A protein surface that mixes greasy and charged side chains poses a chemical problem: a binder must cover nonpolar atoms without stranding polar ones away from water. The target here, an SCP2 domain-containing protein from Pseudomonadota, offers such a mixture across its strands, loops and helices. The binder is a helical miniprotein of 68 residues.

Target sequence: MAVVDAMGDWGHRWVTTQATMAHLDVKLLMWNMRRKINPDPMPRRRSIIQIIYRDLSLQSRNWWLIAEPGRDVDLCLVDPGFDVDLYITTDLRTMTEVWMGYRPIAGAIDGGSLVLVGNRELEATFQTWLGASRYAAMEKCVA

Starting binder: SDEAVRRRRARKLRKFFGVPDDEDVQLVVDWMMRRDRGADAPETPEEAASREQARRIMRRLLREQARQ

Here is the predicted structure of the unmutated complex.
Amino acid sequence: MAVVDAMGDWGHRWVTTQATMAHLDVKLLMWNMRRKINPDPMPRRRSIIQIIYRDLSLQSRNWWLIAEPGRDVDLCLVDPGFDVDLYITTDLRTMTEVWMGYRPIAGAIDGGSLVLVGNRELEATFQTWLGASRYAAMEKCVA
Amino acid sequence: SDEAVRRRRARKLRKFFGVPDDEDVQLVVDWMMRRDRGADAPETPEEAASREQARRIMRRLLREQARQ
């Protein structure tokens, strides 16, 4: 029941050490992110989001999220053949930090390490639909 | 305005891919702007061809970026 929020103020800057980041795993990130997607602000139609991790090899670089009203979000490693509504280009560390709440989305965009190009509604609501990663990160950081 | 949105999107694409403002960038931007208006409207043959060209351009740009 103790939450990392109490530790998060000091630990946000120091607990995200190299050791924590040295265990980054794109598959773990994407699996957790997919499960936490909040569809509420997303369009009332199917949305295809392609995430490209420019720092990863071809086999791990491209990921597709398929969000449809009333259905669980699907995650694909193979191009599903649909028109993409939003391209997100970034690197694994940036997306991990953003999702875990350690790095502000606006700062990552301003710095150029996170780029969103596509549907305006999806761009504008990214913070909201990406999901509440801080809870999962807070639990894992306490260890 | 549409023109301001077009310029912003072109700038983002140019910055991210490191490419000049050319016909390829404009084709991708045109497709993105059409997608904003909704995918439900019937698509003309010209629009379909343009969409396929934009998708090919995006795939090429993404692959070229991966080679760096």
């Amino acid at each position: 029941m103790a939450v990392v929020d109490a530790m998060g103020d000091w630990g946000h800057r120091w607990v995200t050490t190299q050791a924590t980041m040295a265990h980054l795993d794109v598959k773990l990130l994407m699996w957790n992110m997919r499960r936490k997607i909040n569809p509420d602000p997303m369009p009332r139609r199917r949305s295809i989001i392609q995430i490209i991790y420019r720092d990863l090899s071809l086999q791990s670089r491209n990921w597709w999220l398929i969000a449809e009203p009333g259905r669980d979000v699907d995650l694909c490693l193979v191009d599903p053949g649909f028109d993409v509504d939003l391209y997100i280009t970034t690197d694994l560390r940036t997306m991990t930090e953003v999702w875990m709440g350690y790095r502000p989305i606006a700062g990552a965009i301003d710095g150029g390490s996170l780029v969103l190009v596509g549907n305006r509604e999806l761009e504008a609501t990214f913070q909201t639909w990406l999901g509440a990663s801080r809870y999962a990160a807070m639990e894992k950081c306490v260890a | 305005s549409d023109e301001a949105v077009r310029r912003r999107r072109a700038r983002k694409l140019r910055k991210f891919f490191g490419v000049p403002d050319d016909e390829d960038v404009q084709l991708v931007v045109d497709w993105m702007m059409r997608r904003d208006r909704g995918a439900d409207a019937p698509e003309t043959p010209e629009e379909a061809a343009s969409r396929e060209q934009a998708r090919r351009i995006m795939r090429r740009l993404l692959r070229e970026q991966a080679r760096q």

All structures and binding outcomes here are predictions, with no affinity measurements behind them. Every substitution is in the binder, and each design is built on and compared with the current lead. At first that is the starting binder, which the model cannot place reliably on the target.

What happens on changing leucine 13 to phenylalanine and arginine 55 to serine? Predicted binding is reduced. The first helix gains an aromatic ring and the third loses a positive charge, but neither version has a dependable placement, so contacts cannot explain the result.

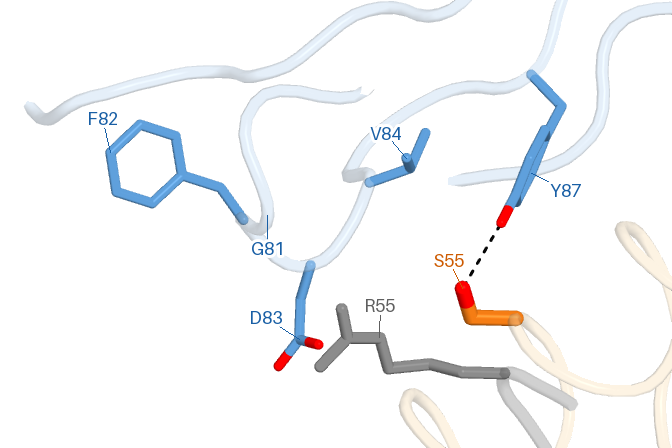
Arginine 55 to serine near target Gly81, Asp83 and Tyr87, with the old side chain gray, the new one orange and target residues blue. These views use one predicted model apiece and draw its polar contacts as dashes; the text counts only contacts that most of the models share.

How does a design with phenylalanine 16 to glutamate and arginine 59 to isoleucine fare? It is expected to reduce affinity. The first helix trades a ring for an acid, and the third a charge for a branched hydrocarbon. Docking remains uncertain, and the pair is dropped.

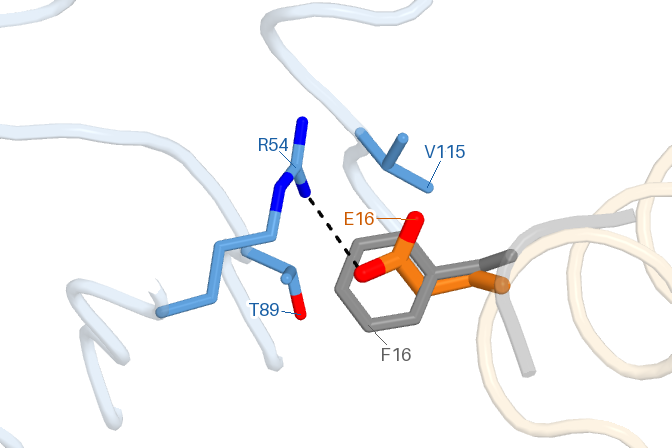
Phenylalanine 16 to glutamate, with target Arg54, Thr89 and Val115.

What follows from aspartate 36 to asparagine together with arginine 63 to tyrosine? Predicted binding is again reduced. These substitutions neutralize charges in the second and third helices, with no trustworthy interface to show why that matters.

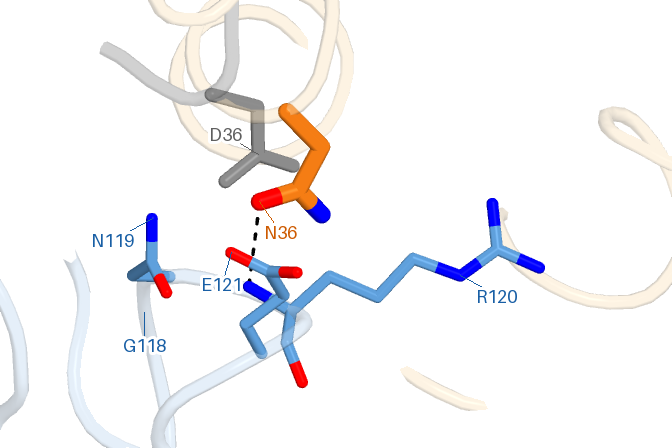
Aspartate 36 to asparagine, with target Gly118, Asn119 and Arg120.

What about arginine 35 to lysine with arginine 55 to glutamate? Affinity is expected to fall. One substitution preserves a charge and the other reverses one, but the binder's position is still unresolved.

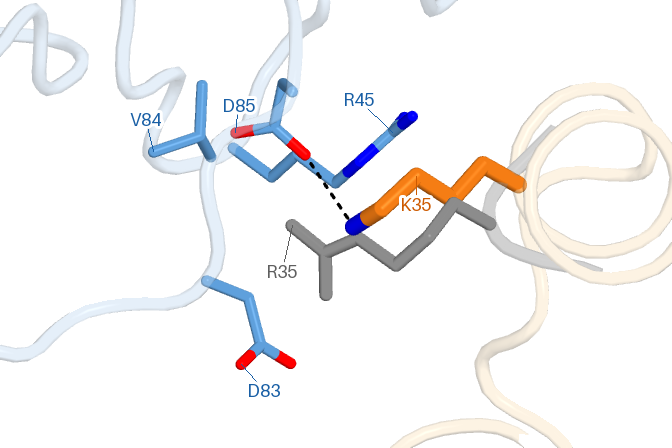
Arginine 35 to lysine, with target Arg45, Asp83 and Asp85.

What comes of arginine 35 to valine and leucine 62 to phenylalanine? This pair is expected to reduce affinity. The second helix loses a charge and the third gains bulk, without yielding a credible complex. The starting binder remains the current lead.

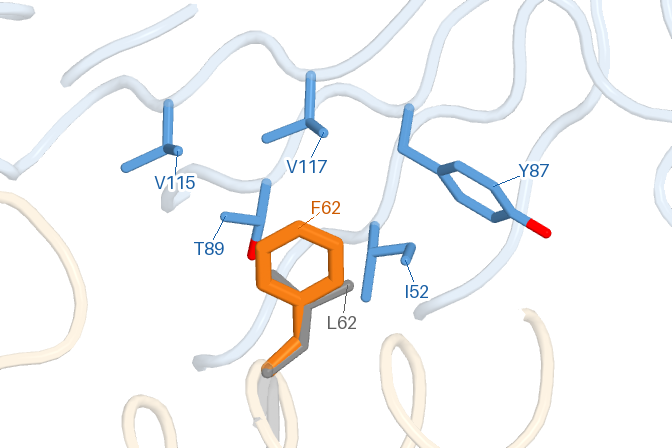
Leucine 62 to phenylalanine, with the old binder laid onto the new pose near target Ile52, Tyr87 and Val117.

How does the binder respond to methionine 33 to glutamine and leucine 62 to isoleucine? Predicted binding is greatly improved, and this design becomes the current lead. A well-defined complex now appears, with Ile62 in the third helix nestled against target Ile52 and Tyr87. Isoleucine branches closer to the backbone than leucine and may fit this nonpolar patch better. Gln33 in the second helix has no lasting target contact, but it could act through the fold, so neither substitution earns sole credit.

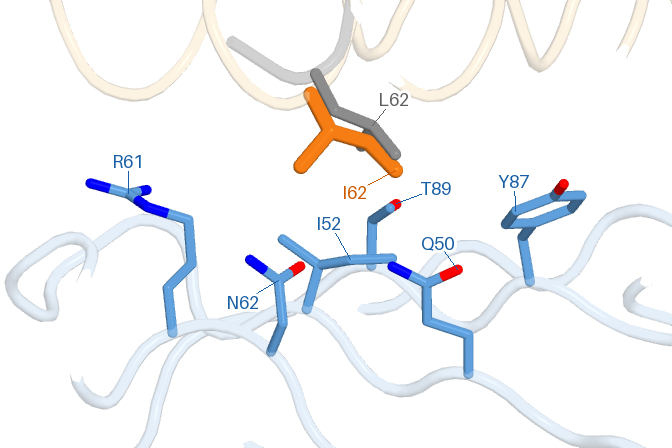
Leucine 62 to isoleucine, with target Gln50, Ile52 and Tyr87.

What is the effect of arginine 8 to glutamate plus glutamate 52 to leucine? The pair is expected to enhance affinity and is carried forward. Neither position, in the first and third helices respectively, holds a steady contact with the target before or after. The contacts leave the gain unexplained, though leucine's preference for helices may help.

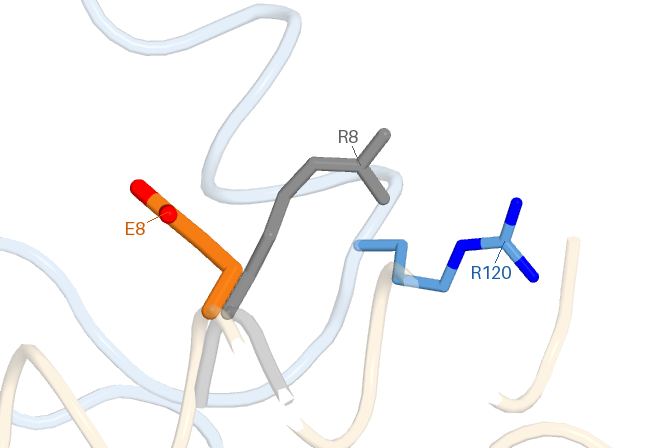
Arginine 8 to glutamate, with target Arg120.

Where do arginine 9 to leucine and arginine 55 to lysine take the design? Predicted binding is reduced, so the current lead stands. Binder Arg9 lies against target Val117 and hydrogen bonds to the Gly118 backbone, whereas leucine only grazes that area. Lys55 preserves the salt bridge to target Asp83 but loses arginine's hydrogen bond to the Gly81 backbone. Other contacts shift too, but these lost bonds suggest that arginine's broad guanidinium group supplies more than charge.

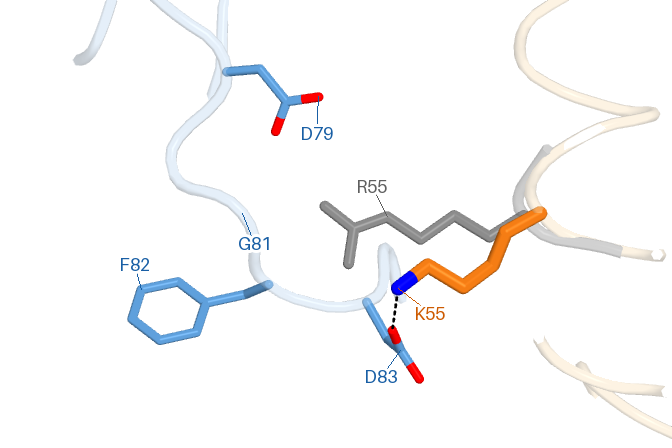
Arginine 55 to lysine, with target Asp79, Gly81 and Asp83.

What results from arginine 51 to glutamate and glutamine 65 to valine, both in the third helix? Affinity is expected to drop sharply. Binder Arg51 forms a salt bridge with target Asp83, and glutamate puts a negative charge beside that same acid. Val65 makes firmer contact with target Arg54 than glutamine does. Repulsion is the likeliest cause of the loss, although it is not isolated here.

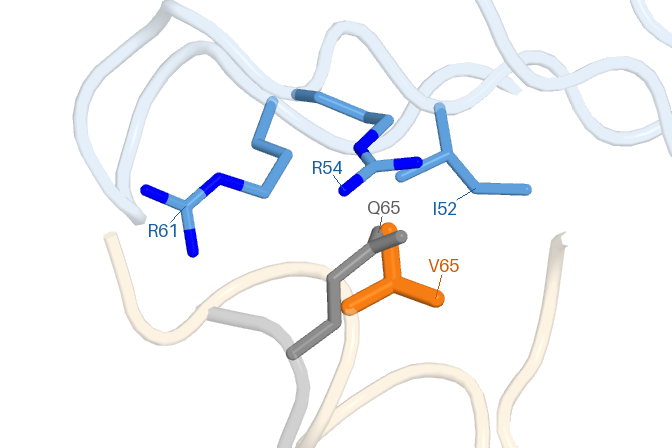
Glutamine 65 to valine, with target Ile52, Arg54 and Arg61.

And if arginine 51 to glutamate is paired with arginine 55 to leucine? Predicted binding is greatly reduced, and the model can no longer settle on a placement. In the current lead, both arginines form salt bridges with target Asp83. Offering that acid another acid and a hydrocarbon probably removes an electrostatic anchor.

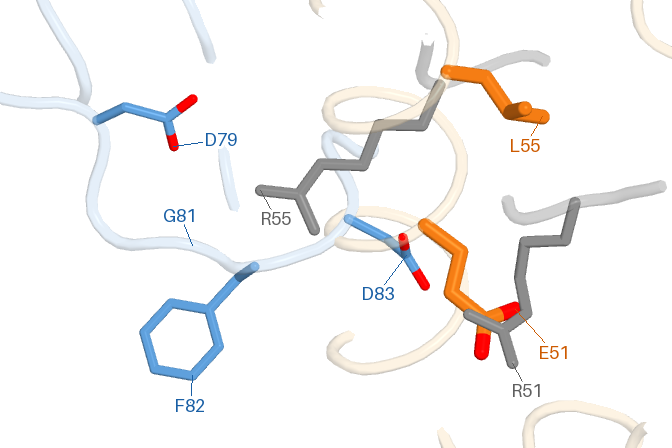
Arginine 55 to leucine and arginine 51 to glutamate, laid onto the earlier pose near target Asp79, Gly81 and Asp83.

How do methionine 32 to threonine and alanine 66 to valine play out? They are expected to reduce affinity substantially. Binder Met32 reaches from the second helix across target Tyr87, Val117 and Gly118, while the shorter threonine touches only Gly118. Val66 keeps alanine's contact with target Arg61 but loses Leu58. The binder also shifts, and its Arg9 and Lys12 slip off target Val117 and Val115. Poorer coverage of the nonpolar surface plausibly explains the decline.

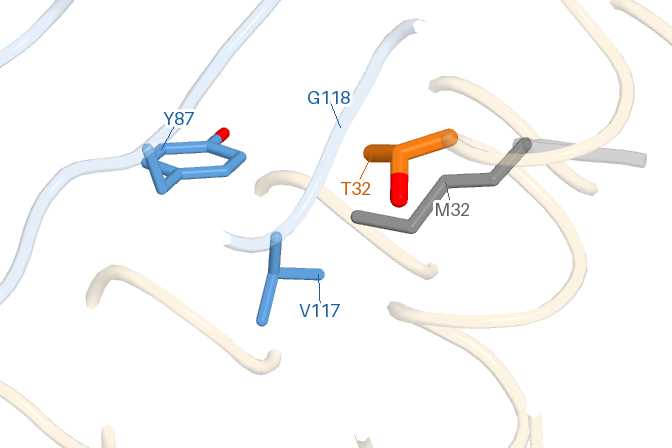
Methionine 32 to threonine, with target Tyr87, Val117 and Gly118.

What do proline 20 to glutamate and glutamate 23 to alanine do? Predicted binding is improved, making this the current lead. These positions, in a loop and early in the second helix, stay clear of the target. Elsewhere, binder Phe17 gains contact with target Val117, and binder Asp36 bonds to the Arg120 backbone. Those contacts also appear in the less favorable Leu9 and Lys55 design, so they are an incomplete explanation at best.

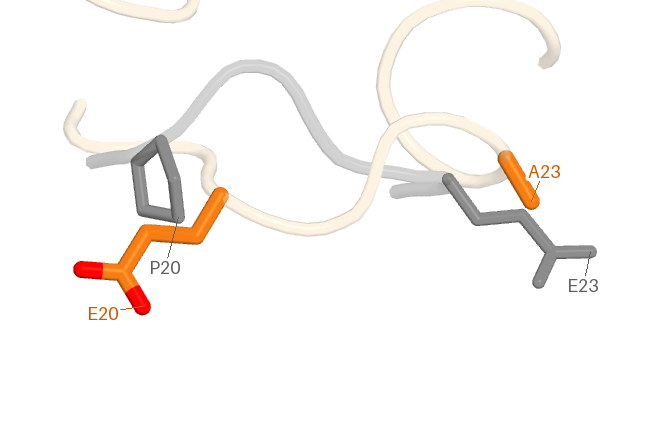
Proline 20 to glutamate and glutamate 23 to alanine, with no target residue close enough to draw.

What happens when arginine 9 to leucine accompanies isoleucine 62 to arginine? A large loss of affinity is predicted. Leu9 again gives up the hydrogen bond to target Gly118. Binder Arg62 leaves target Ile52 and Tyr87, instead touching Gln50 and forming a salt bridge with Asp79. An ion pair must compete with water, and this one apparently cannot repay what the two substitutions give up.

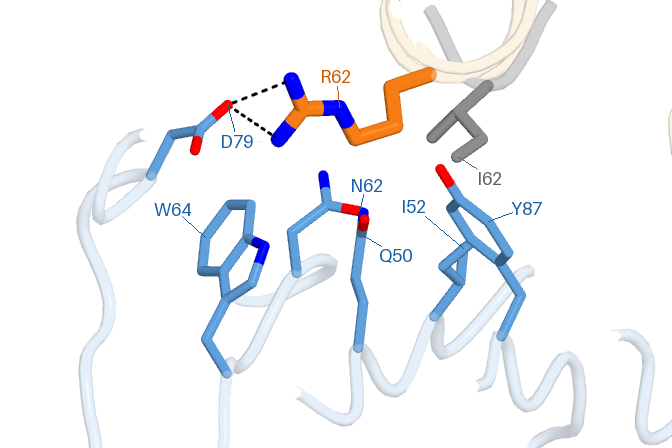
Isoleucine 62 to arginine, with target Gln50, Ile52, Asp79 and Tyr87.

How does the design take phenylalanine 17 to histidine and methionine 58 to phenylalanine? Predicted binding is severely reduced, and no reliable complex remains. In the current lead, binder Phe17 and Met58 converge on target Tyr87 from the first and third helices, with Phe17 also covering Val117. Histidine may be too polar for this cluster, or phenylalanine too rigid to replace methionine, or both.

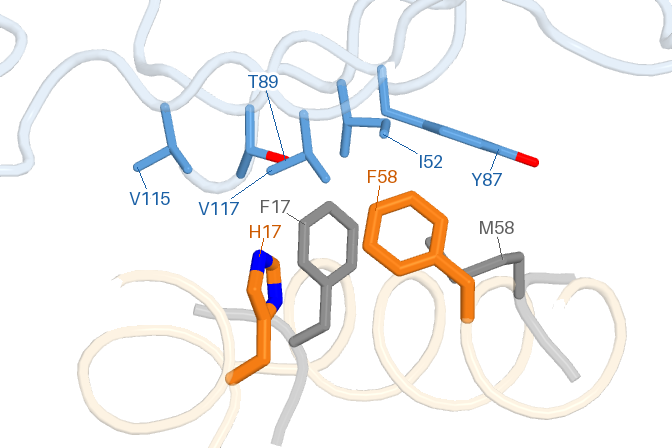
Phenylalanine 17 to histidine and methionine 58 to phenylalanine, with target Ile52, Tyr87 and Val117.

What is the outcome of phenylalanine 16 to valine with alanine 66 to tyrosine? The combination is expected to reduce affinity. Binder Val16 keeps contact with target Val115 and exchanges Gly112 for Thr89. Tyr66 spreads over target Ile52, Arg54 and Arg61, with a backbone hydrogen bond to Arg61. The contacts do not explain the loss, a reminder that a broader footprint need not score as a better design.

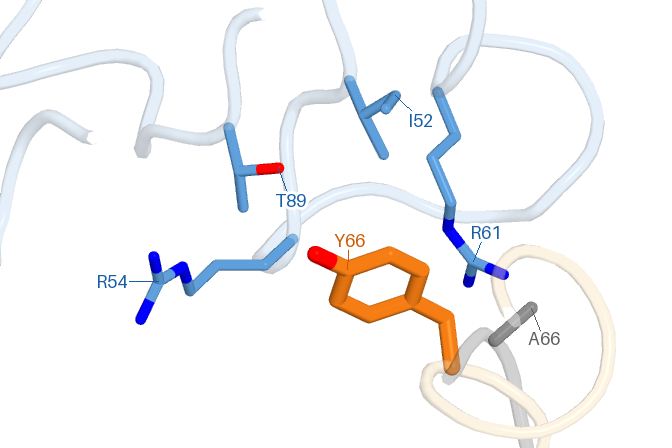
Alanine 66 to tyrosine, with target Ile52, Arg54 and Arg61.

What of phenylalanine 16 to arginine and methionine 32 to phenylalanine? Predicted binding is much reduced. Binder Arg16 retains contact with target Gly112 and Val115 and adds a hydrogen bond to the Gly112 backbone. Phe32 touches target Tyr87 and Gly118 but misses Val117, as threonine does. Methionine's long, flexible chain may fit here in a way neither replacement can, though Arg16 could share the blame.

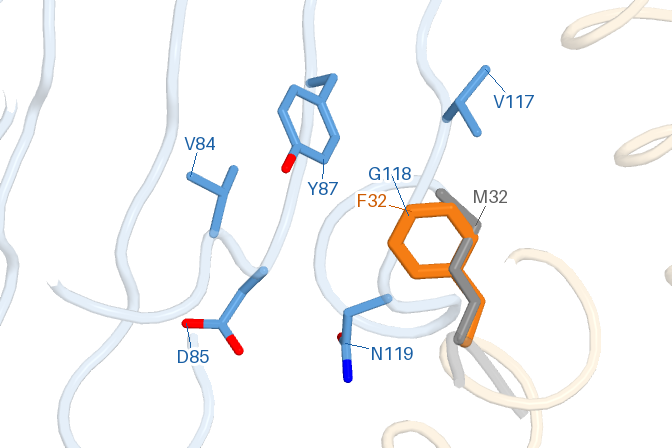
Methionine 32 to phenylalanine, with target Tyr87, Val117 and Gly118.

How do phenylalanine 16 to histidine and leucine 27 to threonine compare with the current lead? They are expected to enhance affinity, and both are kept. Binder His16 stays against target Val115 while letting go of Gly112, and position 27 in the second helix remains outside the interface. Meanwhile, binder Arg35 gains contact with target Arg45, and binder Asp36 hydrogen bonds to Asn119. Subtle repositioning may be responsible, but the two substitutions cannot be separated.

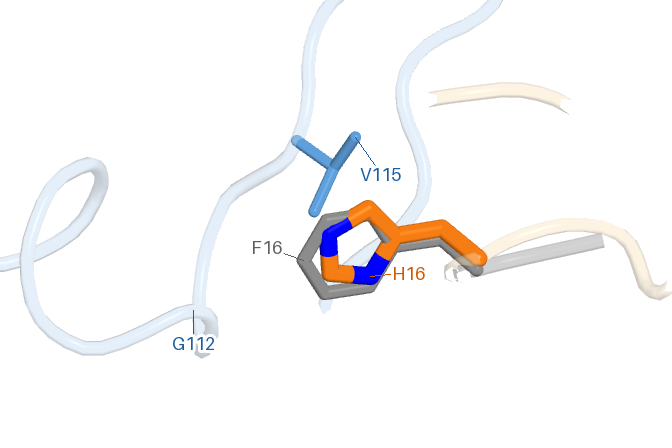
Phenylalanine 16 to histidine, with target Gly112 and Val115.

What follows from tryptophan 31 to glutamine and proline 45 to glycine? Predicted binding is reduced, and neither is kept. Binder Trp31 rests against target Asp83, a contact glutamine does not sustain. Position 45 has no steady target contact either way, though glycine could loosen the third helix. Binder Lys12 and Arg35 also lose packing against target Leu116 and Arg45, suggesting a wider slackening.

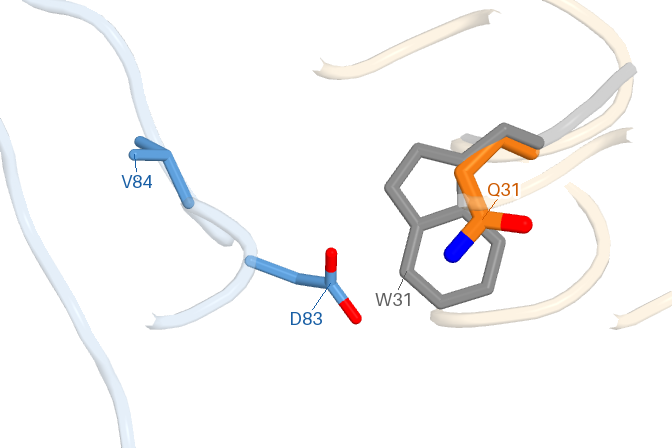
Tryptophan 31 to glutamine, with target Asp83 and Val84.

The best design overall is the one that introduces His16 and Thr27, retaining Glu8, Glu20, Ala23, Gln33, Leu52 and Ile62. Its interface is modelled with confidence, and its predicted binding is greatly improved over the start.

Final binder: SDEAVRRERARKLRKHFGVEDDADVQTVVDWMQRRDRGADAPETPEEAASRLQARRIMRRLIREQARQ

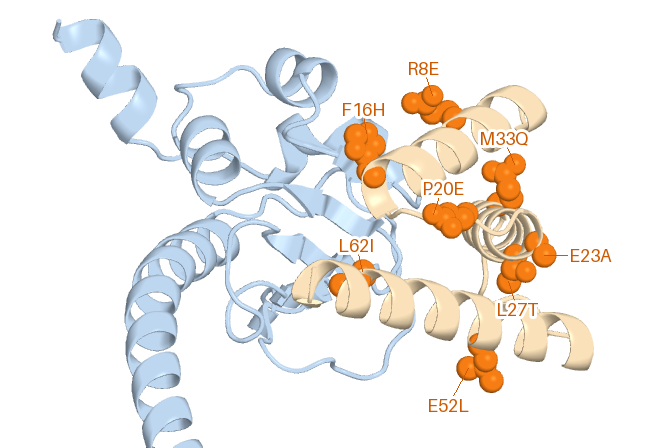
The final complex, with the target pale blue, the binder pale orange and side chains that differ from the start as orange spheres.

For this target, the predictions favor a closely fitted nonpolar center. Binder Phe17, Met32, Met58 and Ile62 surround target Tyr87 and extend to Ile52 and Val117. That suggests an aromatic ring at 17, flexible hydrophobic chains at 32 and 58, and a compact branched one at 62. At the margins, the favored binder has histidine at 16, tryptophan at 31 and a small residue at 66.

Around that center, the predictions favor arginines at binder positions 51 and 55 for target Asp83, and at 9 for the Gly118 backbone. The final model also pairs binder Lys12, Arg35 and Arg59 with target Glu123, Asp85 and Asp79, respectively, while binder Asp36 hydrogen bonds to target Asn119 and Arg120.

Since substitutions come in pairs, these preferences remain inferences. The predictions argue against placing an acid beside target Asp83, adding polarity or rigid bulk to the nonpolar center, and giving up the arginines that reach the target's backbone.